Fitting a minibinder to an ECF sigma factor

A protein surface that mixes oily and polar side chains poses a chemical problem: a binder must displace water from it while making up for the hydrogen bonds that water provided. Here the surface belonged to an RNA polymerase sigma-70 factor of the ECF subfamily, from Bacteroidota, possibly just one domain of it. Nothing was measured at the bench; all structures and effects on binding were computed.

The target sequence was: MYLQEDYILFEKIKQDDKKAFETLFHRHYGILCHYATHLIKNEAEAEEIAQELFVRLWEKREKIQIDTSLKNYLFRAVKNQCLNYIQHNQIKNQYAQKVIHETEAVKTDESNYPKIGLLHKIEESINSLPEKRQEIFRLSRQQGLKYREIAEKLNISVKTVETQMGLSIKTLREKLKHYSGILLFFI

The starting binder, with 68 residues and three helices, was: MSSYELTPTRAEIIRALEGIFDAETKEERREFAEQLARILYGDNPRLQEEFVDIFLEDWDELEEALRR

Predicted starting complex, target first:
């Protein structure tokens, strides 16, 4: 079930199928973020690692050879990027500690900024939509129904679905404007 | 932490991952990895075994790196 869909999705992605890529992203992104966050104890960096993984997967889709299952590939790729982060961060911390000791005035800028991850912000933003608009958005983007299918299911006009989706996307783009633009393209 | 899509399968995956993170012995960690593999690969024992072996190999590499 899930195995066949992942393999089929990746074959479609190799054929430039953006909907297949969107499906793969939504299926795996949250889990990979959770995994990375536990490895590096930094939710913002973990989300960047997961986001860059999917960007690279799309950009190099024709060249990537996956010798194991897709899930193994994704977990291993996240793990390798987390290792790179940890090793480079350890080097930077040692170097920064020497500089701080010598200058005594260096200050980090992270202390007062709330860290709200992309996944949490997406869900919060969807939950903020009016109830009917939220239902339409989830049917379209999370369940993959075409606008006409949504209109039939909810007994409303296709024009109403189009309008509600436009308003949803506008709201989400405003609330998510501080995150990577390439991944917002696929929301 | 909740996922972007709050499905029962996704919640089960997260719980298995947290079991792996919190495991105190190699045997316990393998049991959680096998639970995760069953969720990911249900009816395919070959892929389940492959996943567990690769995941735990990667985990051991991570543990070694984090000890430093």

This binder had no reliably predicted position on the target. Each candidate was made from, and compared with, the best design so far, called the parent.

The first candidate carried L47->I, in helix 3. According to the prediction, it bound worse than the parent. Isoleucine moved the side-chain branch closer to the backbone, but neither design had a dependable placement, so contacts could not explain the loss.

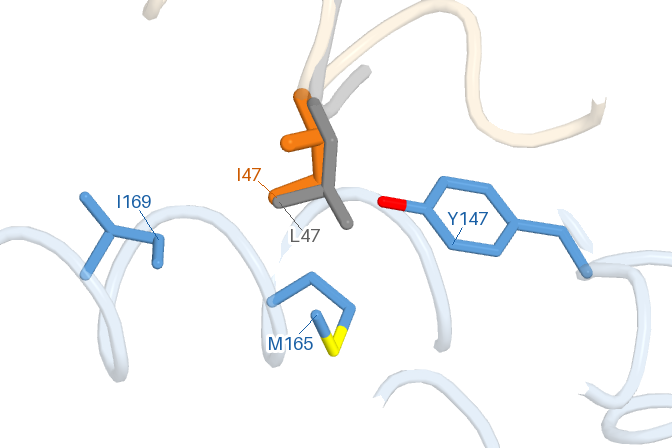
L47->I near target Y147, M165 and I169, with the old binder laid onto the new pose; old side chains are gray, new ones orange and target residues blue. Each close-up shows one of several predicted models, with close polar atoms joined by dashes; the text counts only contacts that most of the models share.

Next came E18->D, in helix 1: a probable improvement in predicted binding. The binder now took up a defined position, with D18 hydrogen-bonded to target H34 and H38. Aspartate is a methylene shorter than glutamate, and perhaps held its carboxylate at a better distance from those histidines. This became the parent.

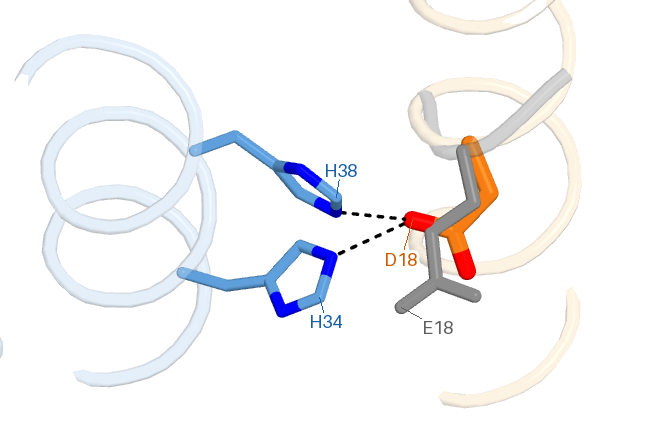
E18->D beside target H34 and H38.

Given D18->S, the candidate was expected to fall short of the parent. Aspartate had bonded to target H34 and H38, whereas serine left the placement uncertain. Since glutamate had also done worse, both the carboxylate and its reach seemed to matter.

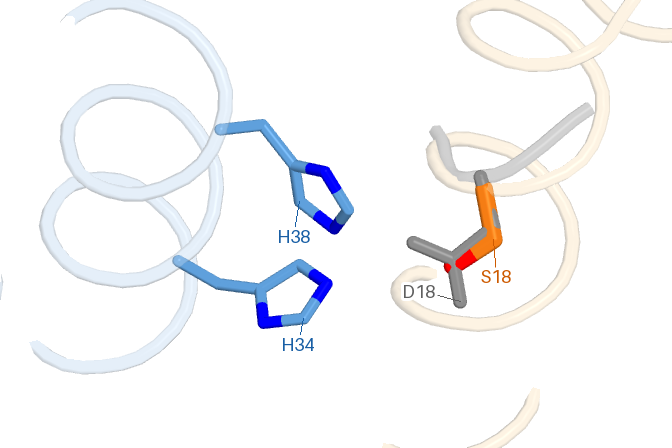
D18->S beside target H34 and H38.

The E5->I candidate, modelled with the target, seemed about as good a binder as the parent. The loop glutamate had no consistent partner, and isoleucine only grazed target H34. Binder Y4 gained contact with target I122 while binder I54 left target T68. The parent stayed.

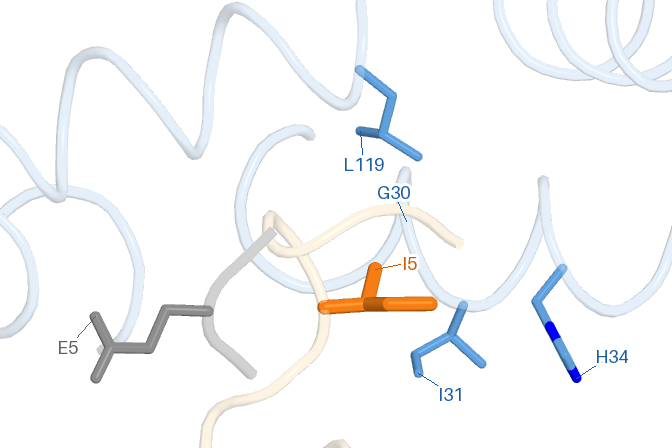
E5->I near target G30, I31, H34 and L119, with the old binder laid onto the new pose.

Under R10->E/Y41->N/D58->E, predicted binding was worse, and the placement became unclear. In the parent, R10 had rested against target I31, Y41 had met target S69 and K71, and D58 had formed salt bridges with target R76 and K79. The reversed charge, the lost ring or the longer acid could each have been responsible.

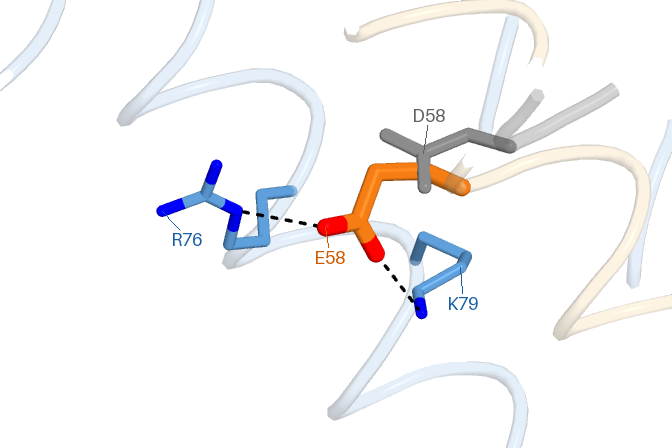
D58->E beside target R76 and K79.

The prediction had S3->K/I14->H/L40->D binding better than the parent. Position 3 still had no steady partner, while H14 kept isoleucine's contact with target H34 and added I31. In helix 2, D40 lay against target K71 as leucine had, but also paired with its positive charge.

The binder shifted, bringing L17 to target I31 and Y41 to target N72, while losing contacts that included D58's salt bridge to target R76. No single edit could take the credit, and all three were carried forward.

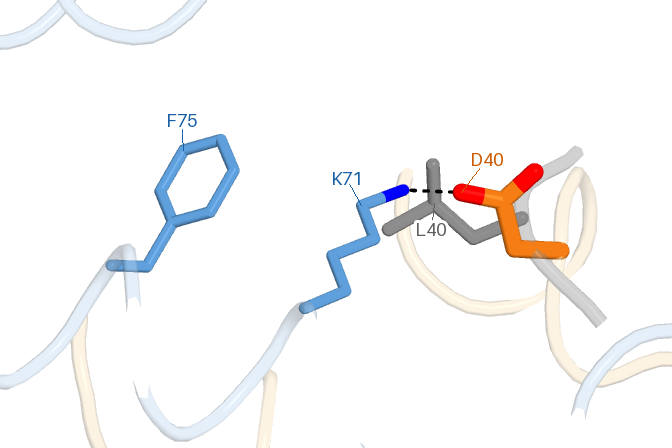
L40->D beside target K71 and F75.

For D18->H/F21->H/I54->R, the computed verdict was a probable large impairment, with no settled placement. The edits removed the acid that bonded to target H34 and H38, put a more polar ring where F21 had met target Y35, H38 and L39, and introduced a positive charge where I54 had touched target N72, F75 and R76. Each was a plausible cause.

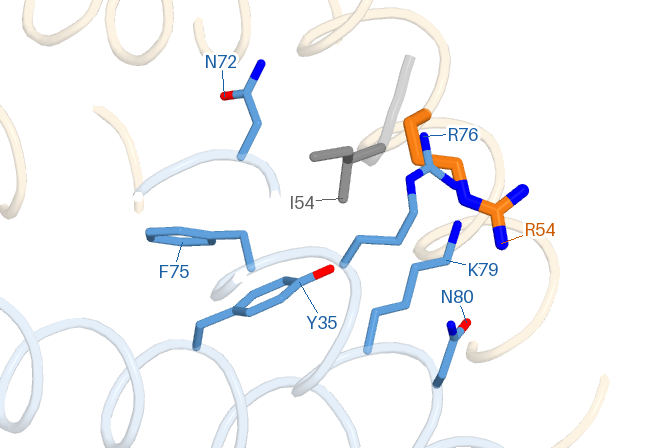
I54->R near target N72, F75, R76 and K79, with the candidate laid onto the parent's pose.

With I54->L alone, binding was expected to fall below the parent's. Leucine kept the contacts with target F75 and R76 and the backbone hydrogen bond to K79, but lost N72. Hydrogen bonds from binder L47 to target N72 and binder E50 to target T68 also disappeared. As the two side chains are isomers, shape apparently mattered.

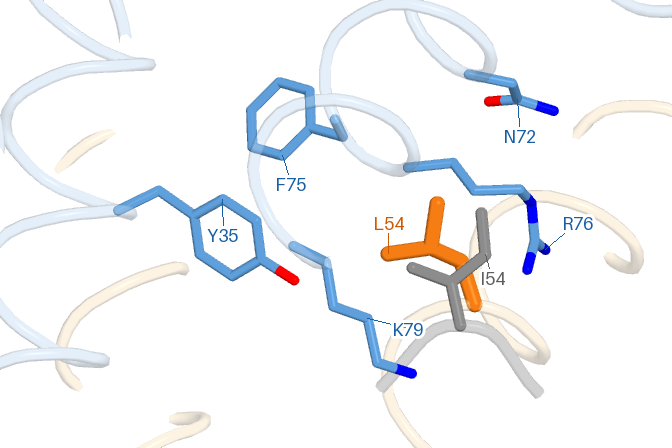
I54->L among target Y35, N72, F75, R76 and K79.

Modelled in the complex, R38->K appeared to make little difference to binding. Neither side chain at this helix 2 position steadily engaged the target, and the positive charge was conserved. The parent kept its arginine.

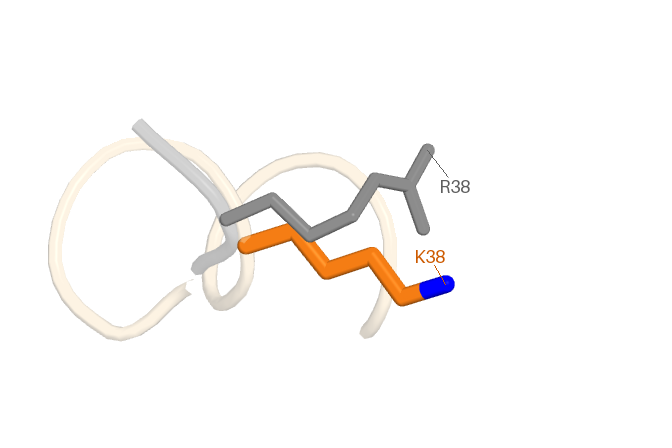
R38->K, with no target residue close enough to draw.

Under F55->P, computed binding was far worse. The phenylalanine had nestled against target Y35 and F75, and the candidate had no clear placement. Proline both removed that ring and, lacking a backbone NH, probably disturbed helix 3.

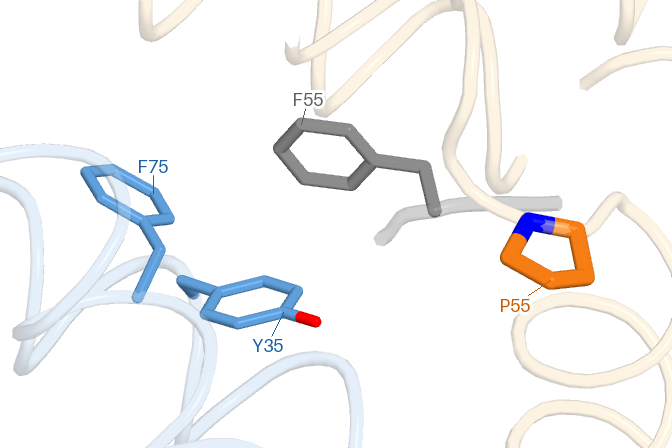
F55->P near target Y35 and F75, with the candidate laid onto the parent's pose.

According to the prediction, Y41->M bound much like the parent. Methionine still lay against target S69 and K71, but gave up the contact with N72 and tyrosine's hydrogen bonds to S69 and N72. Binder L47 gained target T68, and binder A65 lost its backbone bond to target Q90. Tyrosine's hydrogen bonds thus looked dispensable, though the edit was not kept.

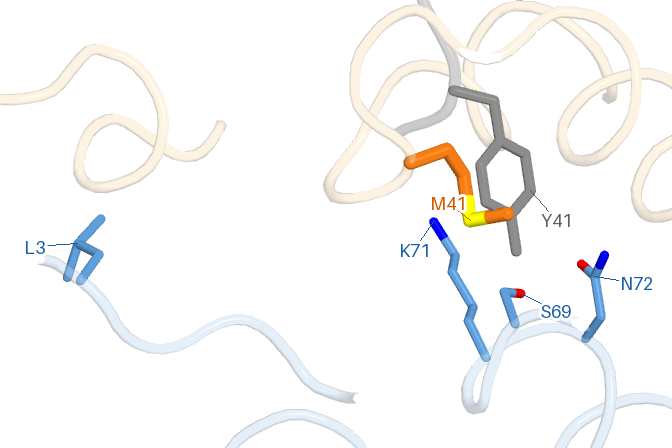
Y41->M beside target L3, S69, K71 and N72.

Then came D40->P/I54->Y/L66->M: a probable large loss of predicted binding, with no dependable placement. Proline removed the charge paired with target K71 and may have distorted helix 2. Tyrosine added bulk where I54 had met target N72, F75 and R76, and methionine replaced a leucine touching target I86. Their effects could not be separated.

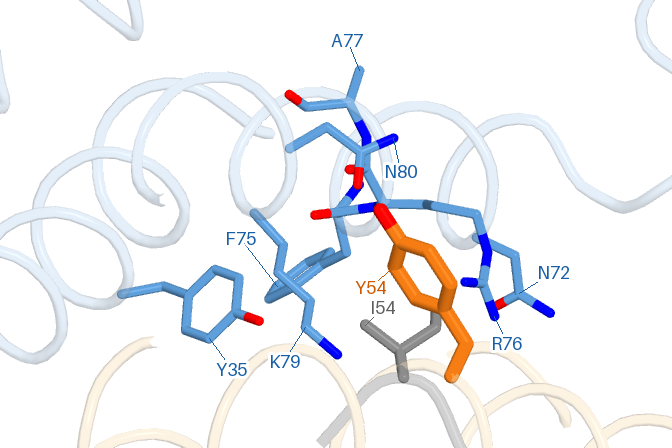
I54->Y near target N72, F75, R76 and K79, with the candidate laid onto the parent's pose.

Given I13->A, in helix 1, the candidate was expected to surpass the parent. Isoleucine had pressed against target I31, which alanine only brushed, and backbone hydrogen bonds from binder L47 and A65 to target N72 and Q90, respectively, were lost. These contacts did not explain the gain, though a smaller side chain may have eased crowding. This became the parent.

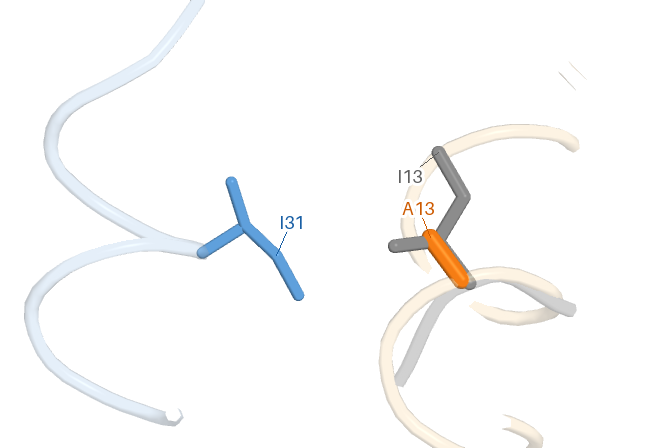
I13->A beside target I31.

The F21->H candidate, as modelled, seemed a far weaker binder. Phenylalanine had spanned target Y35, H38 and L39, but histidine kept only H38. The binder shifted, and salt bridges from its D58 and E61 to target K79 came with lost contacts at binder Y41. This patch apparently preferred a nonpolar ring, and the new charge pairs did not compensate.

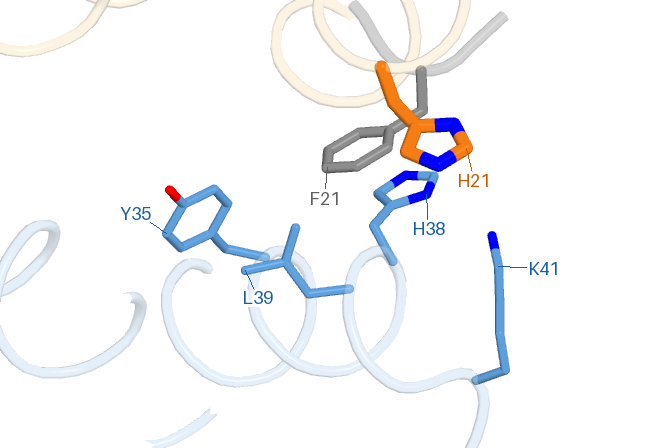
F21->H beside target Y35, H38, L39 and K41.

Under L17->N, binding was predicted to be far worse. Leucine had reached from helix 1 to target I31, H34 and Y35, and with asparagine the placement became uncertain. Burying a polar amide among those side chains was probably costly.

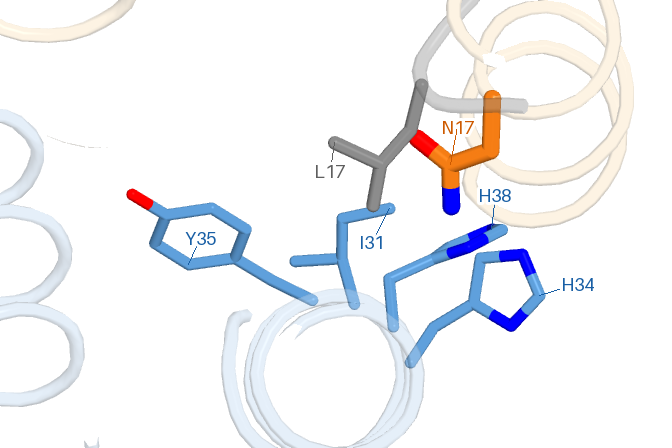
L17->N near target I31, H34, Y35 and H38, with the candidate laid onto the parent's pose.

By the prediction, E50->I bound worse than the parent. The helix 3 glutamate had hydrogen-bonded to target T68, whereas isoleucine merely skimmed target N72. The binder moved, gaining backbone bonds to target K71 and N72 but separating its Y41 from N72. Losing the polar contact may have prompted this rearrangement.

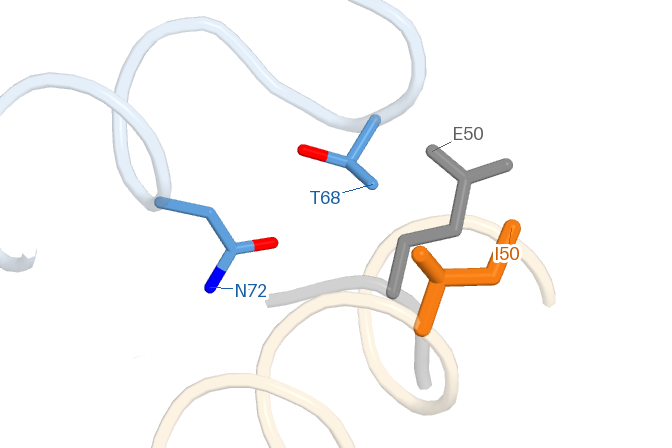
E50->I near target T68 and N72, with the old binder laid onto the new pose.

For H14->L/D40->I/I54->A, the forecast was a probable severe impairment, and no clear placement emerged. The candidate gave up the ring against target I31 and H34, the salt bridge to target K71, and most of the side chain against target N72, F75 and R76. The loss could not be assigned to one edit.

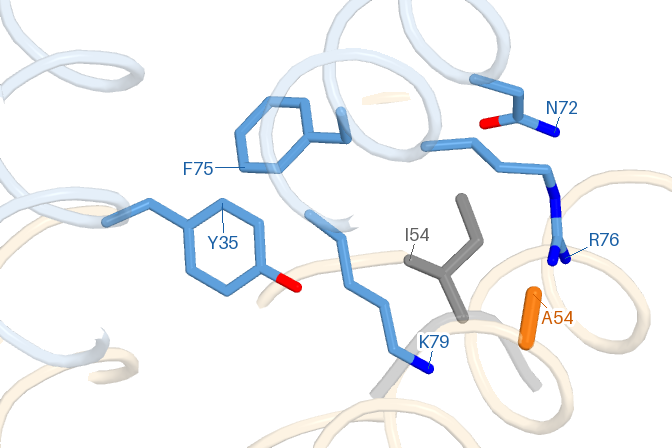
I54->A near target N72, F75, R76 and K79, with the candidate laid onto the parent's pose.

Given Y41->F, the candidate was expected to outdo the parent. Like methionine, phenylalanine stayed against target S69 and K71 without tyrosine's hydrogen bonds or its contact with target N72. Binder L36 gained target K71 and F75, binder I54 traded target F75 for T68, and binder L47 and E50 lost target S69 and T68, respectively. Since methionine had only matched an earlier parent, a ring without the hydroxyl seemed the better fit. The edit was kept.

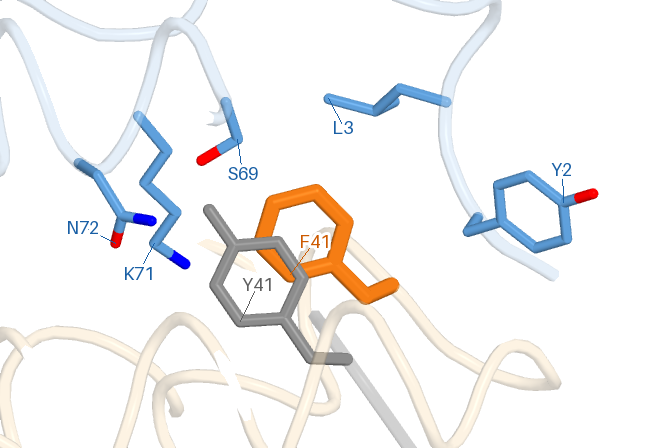
Y41->F beside target Y2, L3, S69, K71 and N72.

The best design overall therefore carried S3->K/I13->A/I14->H/E18->D/L40->D/Y41->F. It had a confidently modelled interface and was predicted to bind far better than the start.

Its sequence was: MSKYELTPTRAEAHRALDGIFDAETKEERREFAEQLARIDFGDNPRLQEEFVDIFLEDWDELEEALRR

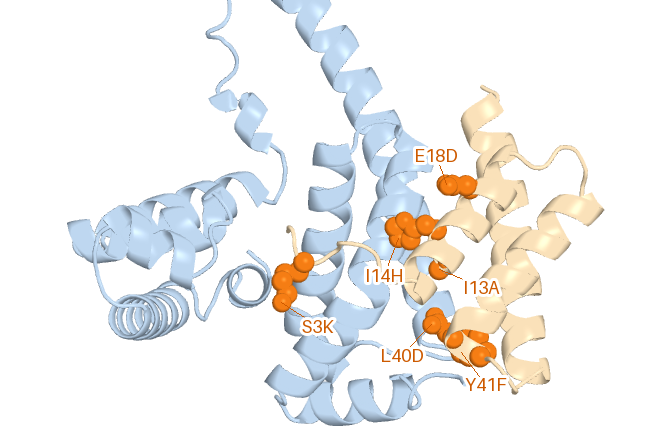
The final complex, with the target pale blue, the binder pale orange and side chains that differ from the start as orange spheres.

The predictions favored a nonpolar center edged with well-placed acids. On helix 1, that meant leucine at 17 and phenylalanine at 21 against the target's I31 to L39 stretch, a short acid at 18 for target H34 and H38, and a small residue at 13. On helix 2, they favored phenylalanine at 41. Binder D40, paired with target K71, and binder H14 were supported only as part of a joint change.

On helix 3, they favored isoleucine over leucine at 54, phenylalanine at 55 against target Y35 and F75, and glutamate over isoleucine at 50. Binder F51, L62 and L66 extended the nonpolar face, while D58 and E61 met the target's basic patch around K79, though none of these was edited alone. The predictions argued against polar replacements at 17 or 21, a longer acid or serine at 18, and proline within a contacting helix.